# Nanobody replacements against an Ada metal-binding domain protein

This site on a bacterial Ada DNA repair metal-binding domain-containing protein mixes exposed hydrophobic side chains with charged residues and open backbone groups. A binder has to cover the nonpolar surface while leaving polar atoms a partner, either water or a group of its own. Every structure here is modeled, and every binding verdict is a prediction drawn from those models rather than a measurement.

Target sequence: MNDAMNTYTLLGADGRPYRSPVKGEWGGHRGSKVYGRLDCPAALRAVAHGGYVRHRVFFADEATAVAAGFRPCGACCKVRYQRWKTARENGRQWTP

Starting nanobody: EVQLVESGGGLVQPGRSLTLSCAASGFSISGDIAGWYRQAPGKQRELVAAIGGGYTDYADSVKGRFTISRDNAKNSIYLQMNSLRPEDTALYYCAILSQRTSPDSLRDSYIYWGQGTQVTVSS

Numbering is sequential along each chain and follows no antibody scheme. Each trial is made from, and compared with, the best design so far.

## Trial 1: Gly31Leu

With Gly31Leu, the predicted interaction is essentially undisturbed. In CDR1, glycine only grazes target Leu38, whereas leucine packs against it. The added nonpolar contact brings no clear benefit, and the starting design stays.

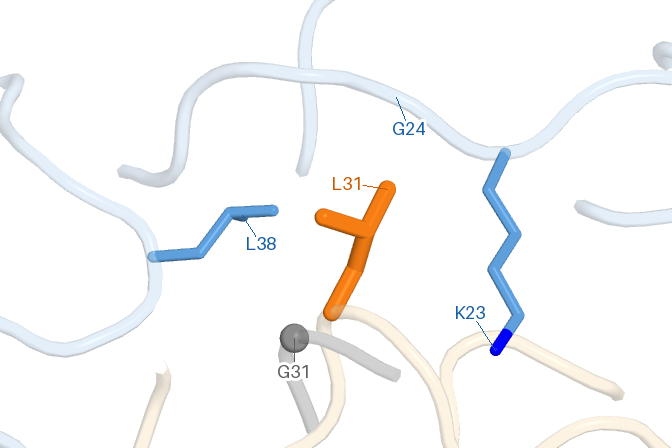
Gly31Leu beside target Lys23, Gly24 and Leu38, with the old side chain gray, the new one orange and target residues blue. In every panel, a dashed line is a polar contact in that particular model; the discussion ignores those that don't recur across predictions.

## Trial 2: Ser28Trp and Ser105Trp

The computed binding call for Ser28Trp with Ser105Trp is no change, so neither is kept. Binder positions 28 (CDR1) and 105 (CDR3) lose backbone hydrogen bonds to target Lys23 and Arg19, respectively. Neither large ring finds a firm seat on the target.

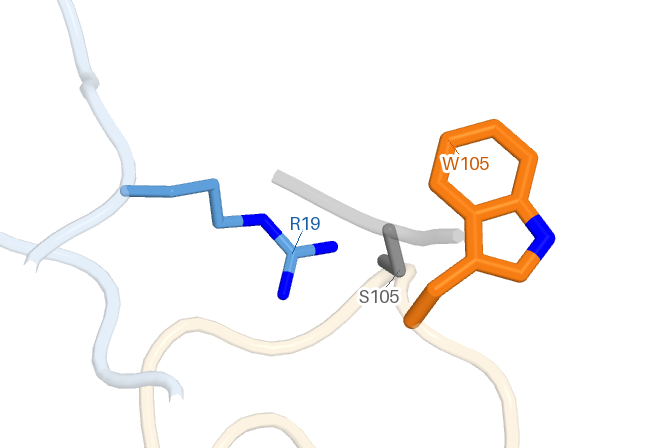
Ser105Trp, shown with target Arg19.

## Trial 3: Arg100Lys and Asp108Leu

The Arg100Lys and Asp108Leu variant shows better predicted binding, and both CDR3 replacements are carried forward. Lysine rests on target Tyr8, as arginine does. Binder position 108 trades a salt bridge with target Arg30 for packing on target Thr9, Pro17 and Val57, while binder Thr101 gains hydrogen bonds to target Arg19. Burying nonpolar surface may outweigh the ion pair, though the two replacements are not tested separately.

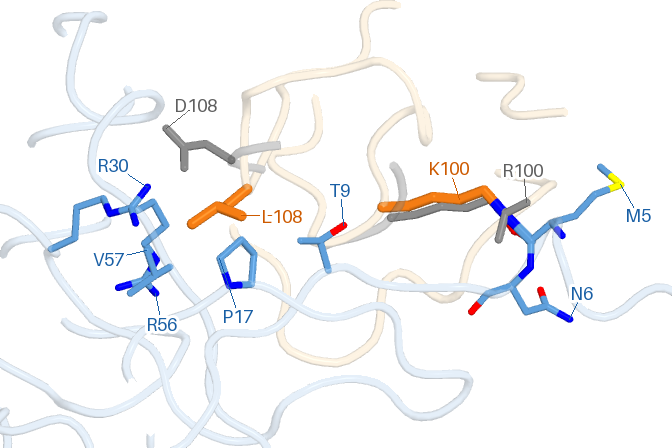
Asp108Leu and Arg100Lys with target residues including Thr9, Pro17, Arg30 and Val57.

## Trial 4: Arg107Tyr and Leu108Phe

Checked in silico, Arg107Tyr with Leu108Phe looks like a wash and is dropped. Tyrosine settles against target Arg54, which arginine only brushes. Phenylalanine keeps leucine's partners and adds target Leu10, Leu11 and Phe58. Losses elsewhere, including binder Lys100's contact with target Tyr8, may offset this wider coverage.

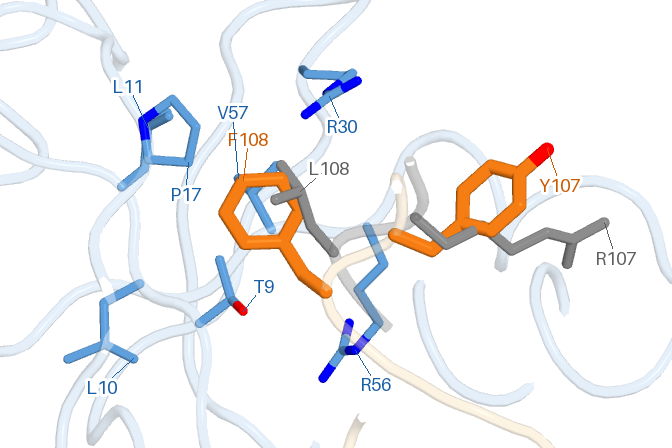
Leu108Phe and Arg107Tyr with target residues including Thr9, Leu10, Leu11, Pro17 and Val57.

## Trial 5: Gly52Ser and Leu106Phe

Status of Gly52Ser with Leu106Phe: predicted affinity improves, and both are kept. In CDR2, glycine hardly reaches target Asp39 and Leu44; serine packs against both and hydrogen-bonds to the backbone of target Leu38. Binder position 106 has no stable contact before or after. The new hydroxyl is the likelier explanation, but the pairing leaves that unproven.

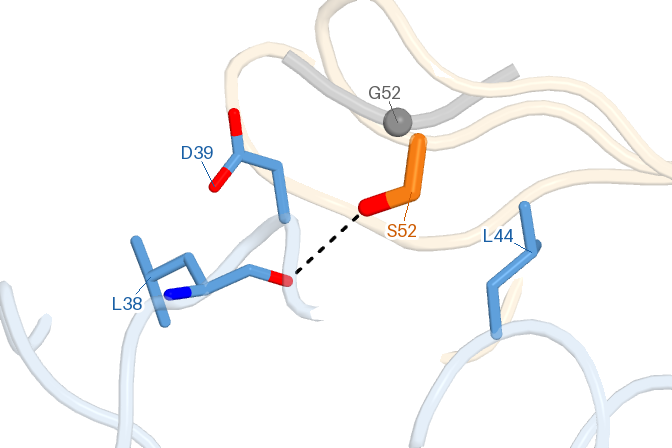
Gly52Ser beside target Leu38, Asp39 and Leu44.

## Trial 6: Ile29Asn and Asp57Ala

With Ile29Asn and Asp57Ala, the binder is predicted to hold the target less tightly. Alanine cannot make aspartate's hydrogen bond from CDR2 to target His49, and binder position 29 loses a faint contact with target Lys23. Binder Ser52 also loses its bond to target Leu38. Either replacement could be responsible, and neither is kept.

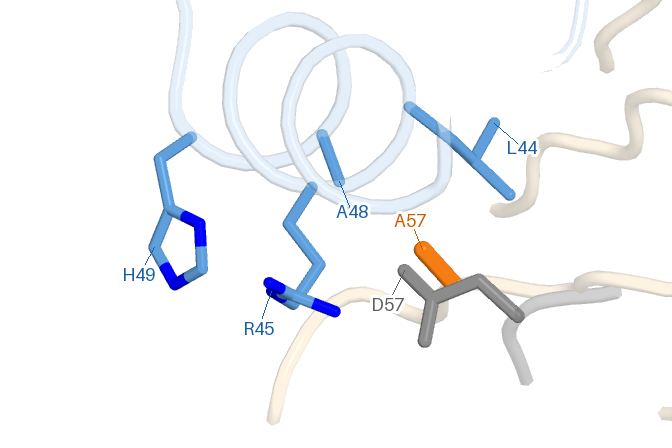
Asp57Ala near target Leu44, Arg45, Ala48 and His49.

## Trial 7: Ile33Leu and Ala50Leu

Due to Ile33Leu and Ala50Leu, the modeled interaction is severely undermined, and the pair is discarded. In CDR1, position 33 keeps target Leu44 and Val47 but loses target Ala43, while binder Leu50 presses on target Leu44, which alanine only skims. Binder Ser52 and Asp57 lose their hydrogen bonds to target Leu38 and His49, suggesting that the altered packing displaces CDR2.

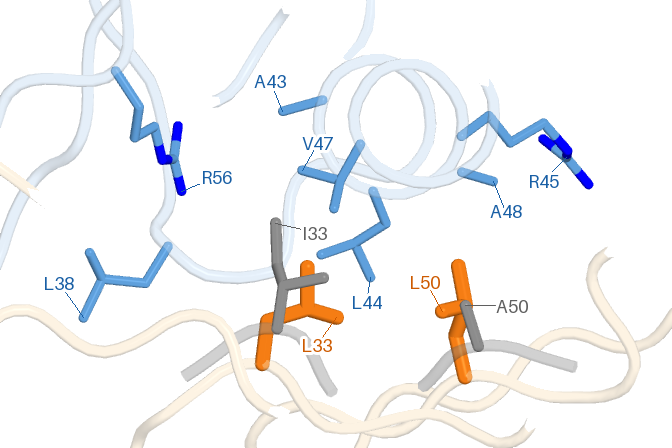
Ile33Leu and Ala50Leu with target residues including Ala43, Leu44 and Val47.

## Trial 8: Gln99Met

The computed call for Gln99Met is a large loss, so glutamine stays in CDR3. Methionine preserves packing on target Tyr8, Lys23 and Phe58 and adds target Leu38. However, the hydrogen bond to the backbone of target Gly24 disappears, as does the main-chain pairing with target Thr9. The amide probably anchors the loop in a way a similarly sized thioether cannot.

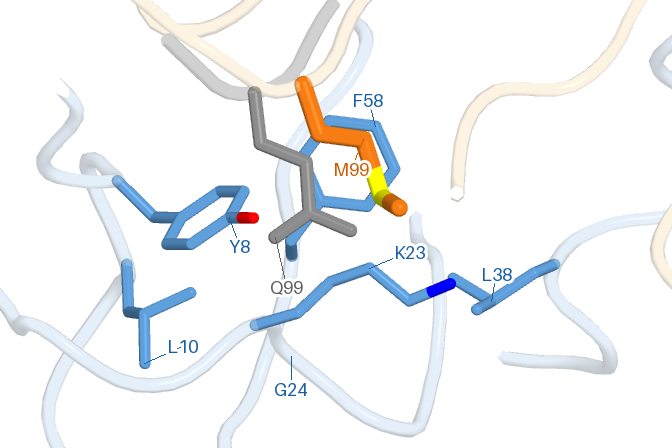
Gln99Met among target Tyr8, Leu10, Lys23, Gly24, Leu38 and Phe58.

## Trial 9: Ser52Asn and Gly53His

The Ser52Asn and Gly53His variant shows poorer predicted binding and is set aside. Asparagine keeps the bond to target Leu38 but leaves target Asp39, while histidine now lies against both. Binder Gln99 loses its backbone pairing with target Thr9, so the bulkier CDR2 may shift how the binder sits.

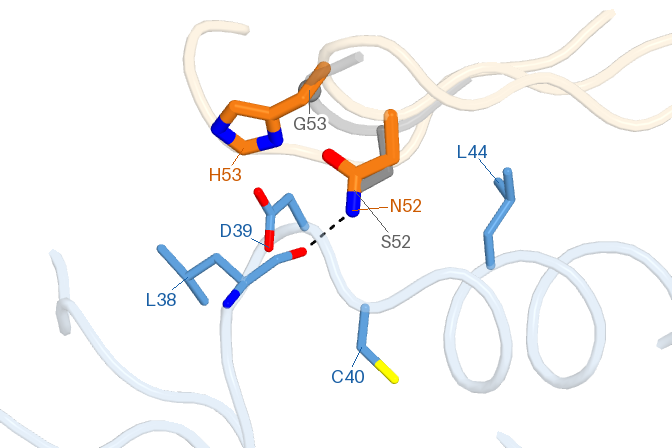
Ser52Asn and Gly53His beside target Leu38, Asp39, Cys40 and Leu44.

## Trial 10: Ile51Leu

Checked in silico, Ile51Leu looks like a downgrade, and isoleucine stays. Either residue at this CDR2 position makes only glancing contact with target Leu44, so the contacts do not explain the result.

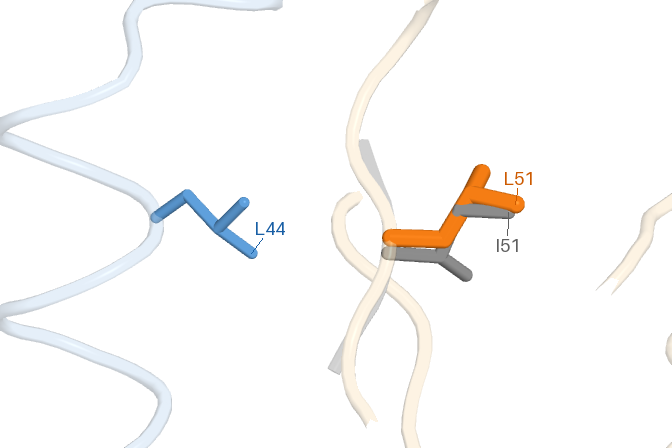
Ile51Leu near target Leu44.

## Trial 11: Leu97Ile

Status of Leu97Ile: predicted affinity falls below the best design so far, and leucine stays. This CDR3 side chain keeps target Val47 but exchanges target Arg56 for Val53. Binder Gln99 and Ser109 lose hydrogen bonds to the target backbone at Thr9 and Arg56. Branching closer to the main chain may nudge the loop out of register.

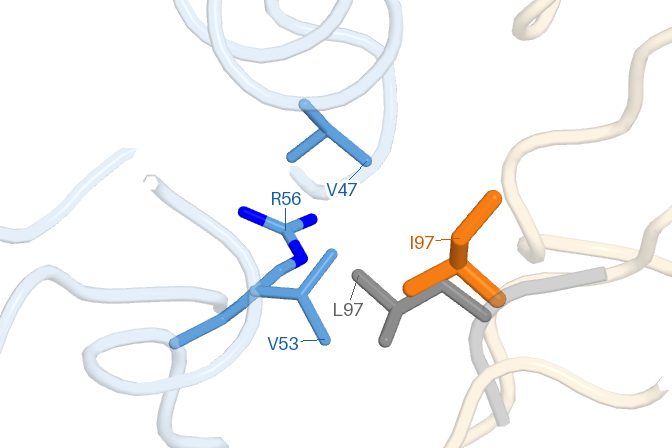
Leu97Ile with target Val47, Val53 and Arg56.

## Trial 12: Gly54Arg and Ser109Arg

With Gly54Arg and Ser109Arg, the binder is expected to bind about as tightly, and neither is adopted. Binder position 54 still only skims target Asp39. Binder Arg109 keeps serine's bond to the backbone of target Arg56, moves the other from target Val53 to Arg54, and packs there too. Neither new charge finds a salt bridge.

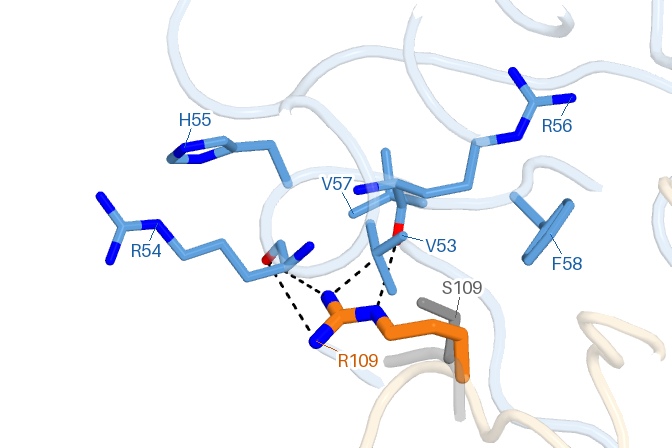
Ser109Arg alongside target Val53 through Phe58.

## Trial 13: Lys100Glu

Due to Lys100Glu, the predicted interaction weakens, so lysine stays. In the current model, lysine hydrogen-bonds to the backbone of target Ala4 and Met5. Glutamate packs on target Asn6 and Tyr8 but loses those bonds, plausibly because a carboxylate cannot donate to backbone carbonyls as lysine or arginine can.

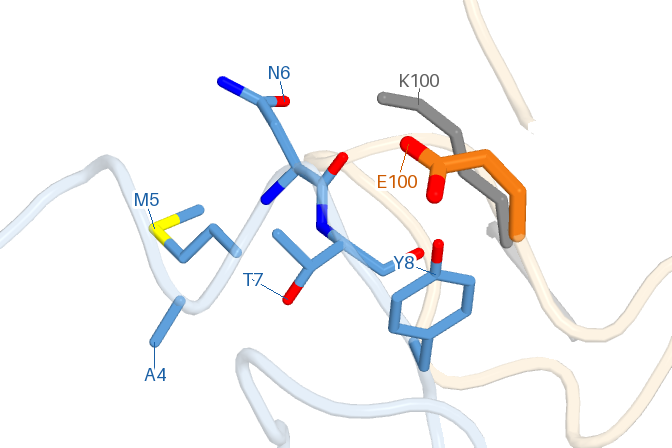
Lys100Glu alongside target Ala4 through Tyr8.

## Trial 14: Gly53Ser

The computed call for Gly53Ser is a gain, and it is carried forward. Glycine grazes target Asp39 and serine has no lasting target contact, so direct contacts do not explain the gain. CDR1 rearranges: binder Ile33 moves from target Leu44 onto Leu38 and Asp39, and binder Gly31 takes over from Ser28 and Ser30 in bonding to target Lys23. Serine may act indirectly by restricting the CDR2 backbone.

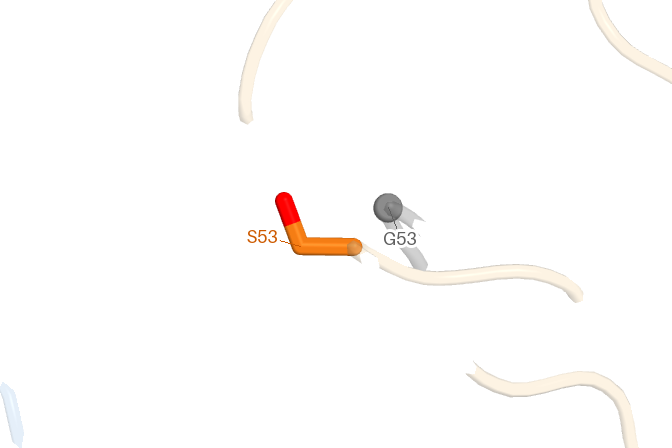
Gly53Ser with the old binder laid onto the new pose and no target residue close enough to draw.

## Trial 15: Gln99Met

On this updated background, the Gln99Met variant shows poorer predicted binding and is rejected. Methionine again adds target Leu38 but forfeits the hydrogen bond to target Gly24, and binder Thr101 loses its bonds to target Arg19. The repeat suggests that extra packing cannot substitute for the amide.

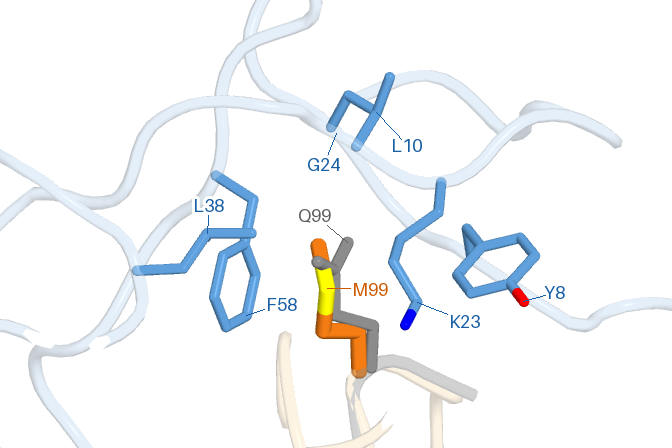
Gln99Met with target residues including Tyr8, Lys23, Gly24, Leu38 and Phe58.

## Trial 16: Ser52Thr and Leu108Asp

Checked in silico, Ser52Thr with Leu108Asp looks like a major downgrade and is discarded. Threonine packs on target Asp39 and Leu44 but lacks the hydrogen bond that serine now makes to target Asp39. Aspartate regains the salt bridge with target Arg30 while giving up target Thr9 and Val57. This agrees with trial 3, although the pose shifts and neither replacement is isolated.

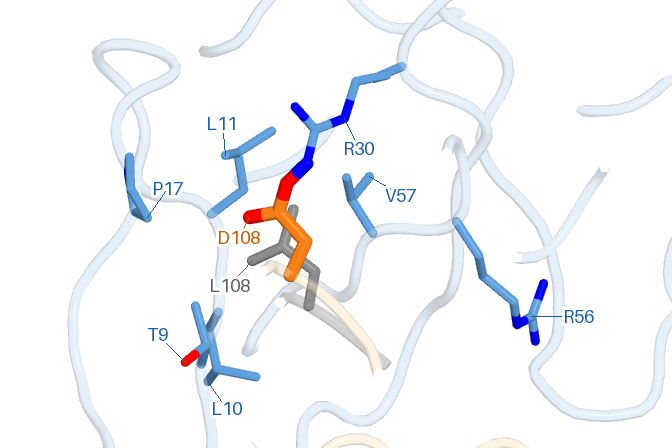
Leu108Asp with target residues including Thr9, Pro17, Arg30 and Val57.

## Trial 17: Ile33Arg

Status of Ile33Arg: predicted affinity drops sharply, and isoleucine stays. Isoleucine lies against target Leu38 and Asp39, whereas the arginine variant cannot be placed reliably on the target. A long, charged side chain may be hard to bury here, but there are no dependable contacts to confirm that.

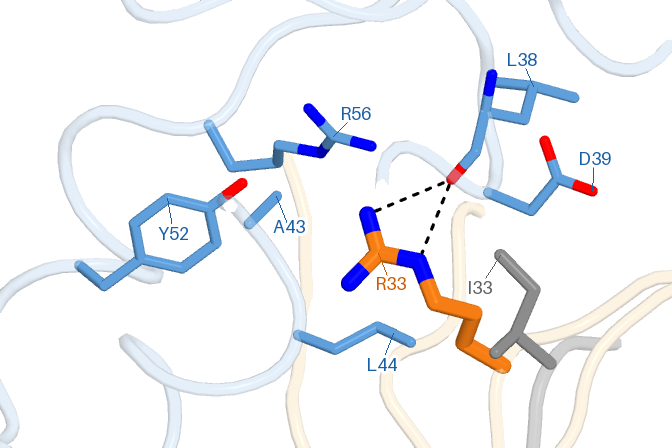
Ile33Arg with target residues including Leu38, Asp39 and Leu44.

## Trial 18: Ile33Leu and Leu108Asn

With Ile33Leu and Leu108Asn, the binder is predicted to bind less tightly, and neither is kept. Binder Leu33 retains target Asp39 but loses target Leu38. Binder Asn108 keeps target Val57 and swaps target Thr9 for Arg56. Both replacements plausibly reduce hydrophobic burial, and their shares cannot be separated.

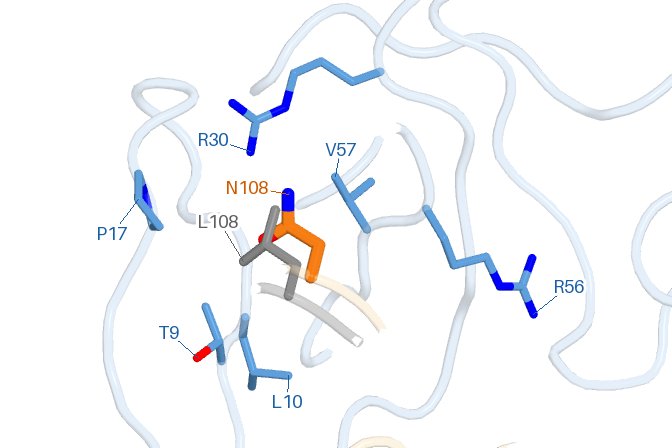
Leu108Asn with target residues including Thr9, Arg56 and Val57.

## Trial 19: Ile33His and Tyr110Ile

Due to Ile33His and Tyr110Ile, the modeled interaction is greatly weakened, and the pair is dropped. Histidine keeps isoleucine's partners, adds target Leu44 and hydrogen-bonds to the backbone of target Leu38. Binder position 110 only brushes target Val53 either way. Binder Arg45 and Ser52 lose packing on target Ala48 and Asp39, but the contacts do not readily explain so large a drop.

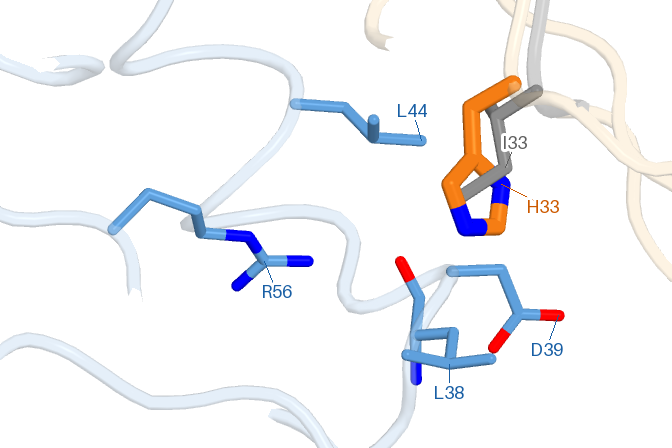
Ile33His beside target Leu38, Asp39, Leu44 and Arg56.

## The final design

The best design overall comes from trial 14 and carries Gly52Ser, Gly53Ser, Arg100Lys, Leu106Phe and Asp108Leu. It is predicted to bind far better than the start, with moderate confidence in the modeled interface.

Final sequence: EVQLVESGGGLVQPGRSLTLSCAASGFSISGDIAGWYRQAPGKQRELVAAISSGYTDYADSVKGRFTISRDNAKNSIYLQMNSLRPEDTALYYCAILSQKTSPDSFRLSYIYWGQGTQVTVSS

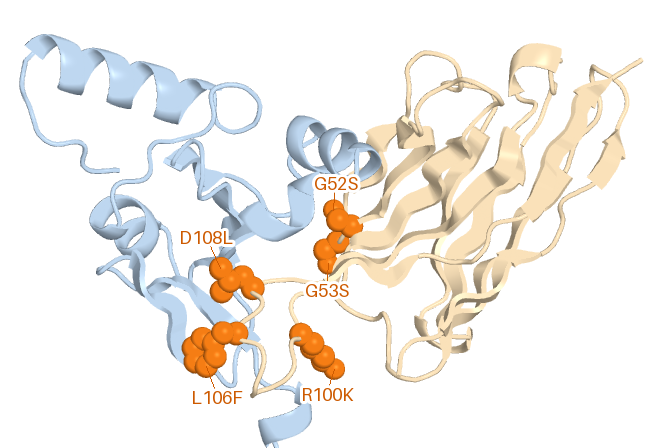
The final complex, with the target pale blue, the binder pale orange and side chains that differ from the start as orange spheres.

## What this target wants from a binder

In CDR3, the predictions favor hydrogen-bond donors alongside hydrophobic packing. Binder Gln99 bonds to the backbone of target Gly24 while resting on target Tyr8, Lys23 and Phe58, and binder Thr101 bonds to target Thr9 and Arg19. Lysine is preferred to glutamate at binder position 100. Leucine suits position 97, against target Val47, and leucine or phenylalanine appears to suit position 108, against target Thr9 and Val57.

Around target Leu38 and Asp39, the predictions favor binder Ile33 and small serines at positions 52 and 53. Binder framework residues Tyr37, Arg45, Leu47 and Trp113 cover the target helix from Leu44 to Ala48, though no trial varies them.

The models disfavor methionine at binder position 99, arginine at 33, and exchanging leucine and isoleucine at 51 or 97. Paired replacements also caution against leucine or histidine at 33, bulkier residues at 50, 52 and 53, alanine at 57, and polar residues at 108. Added contacts alone are a poor guide to predicted affinity, especially when they cost a hydrogen bond to the target's backbone.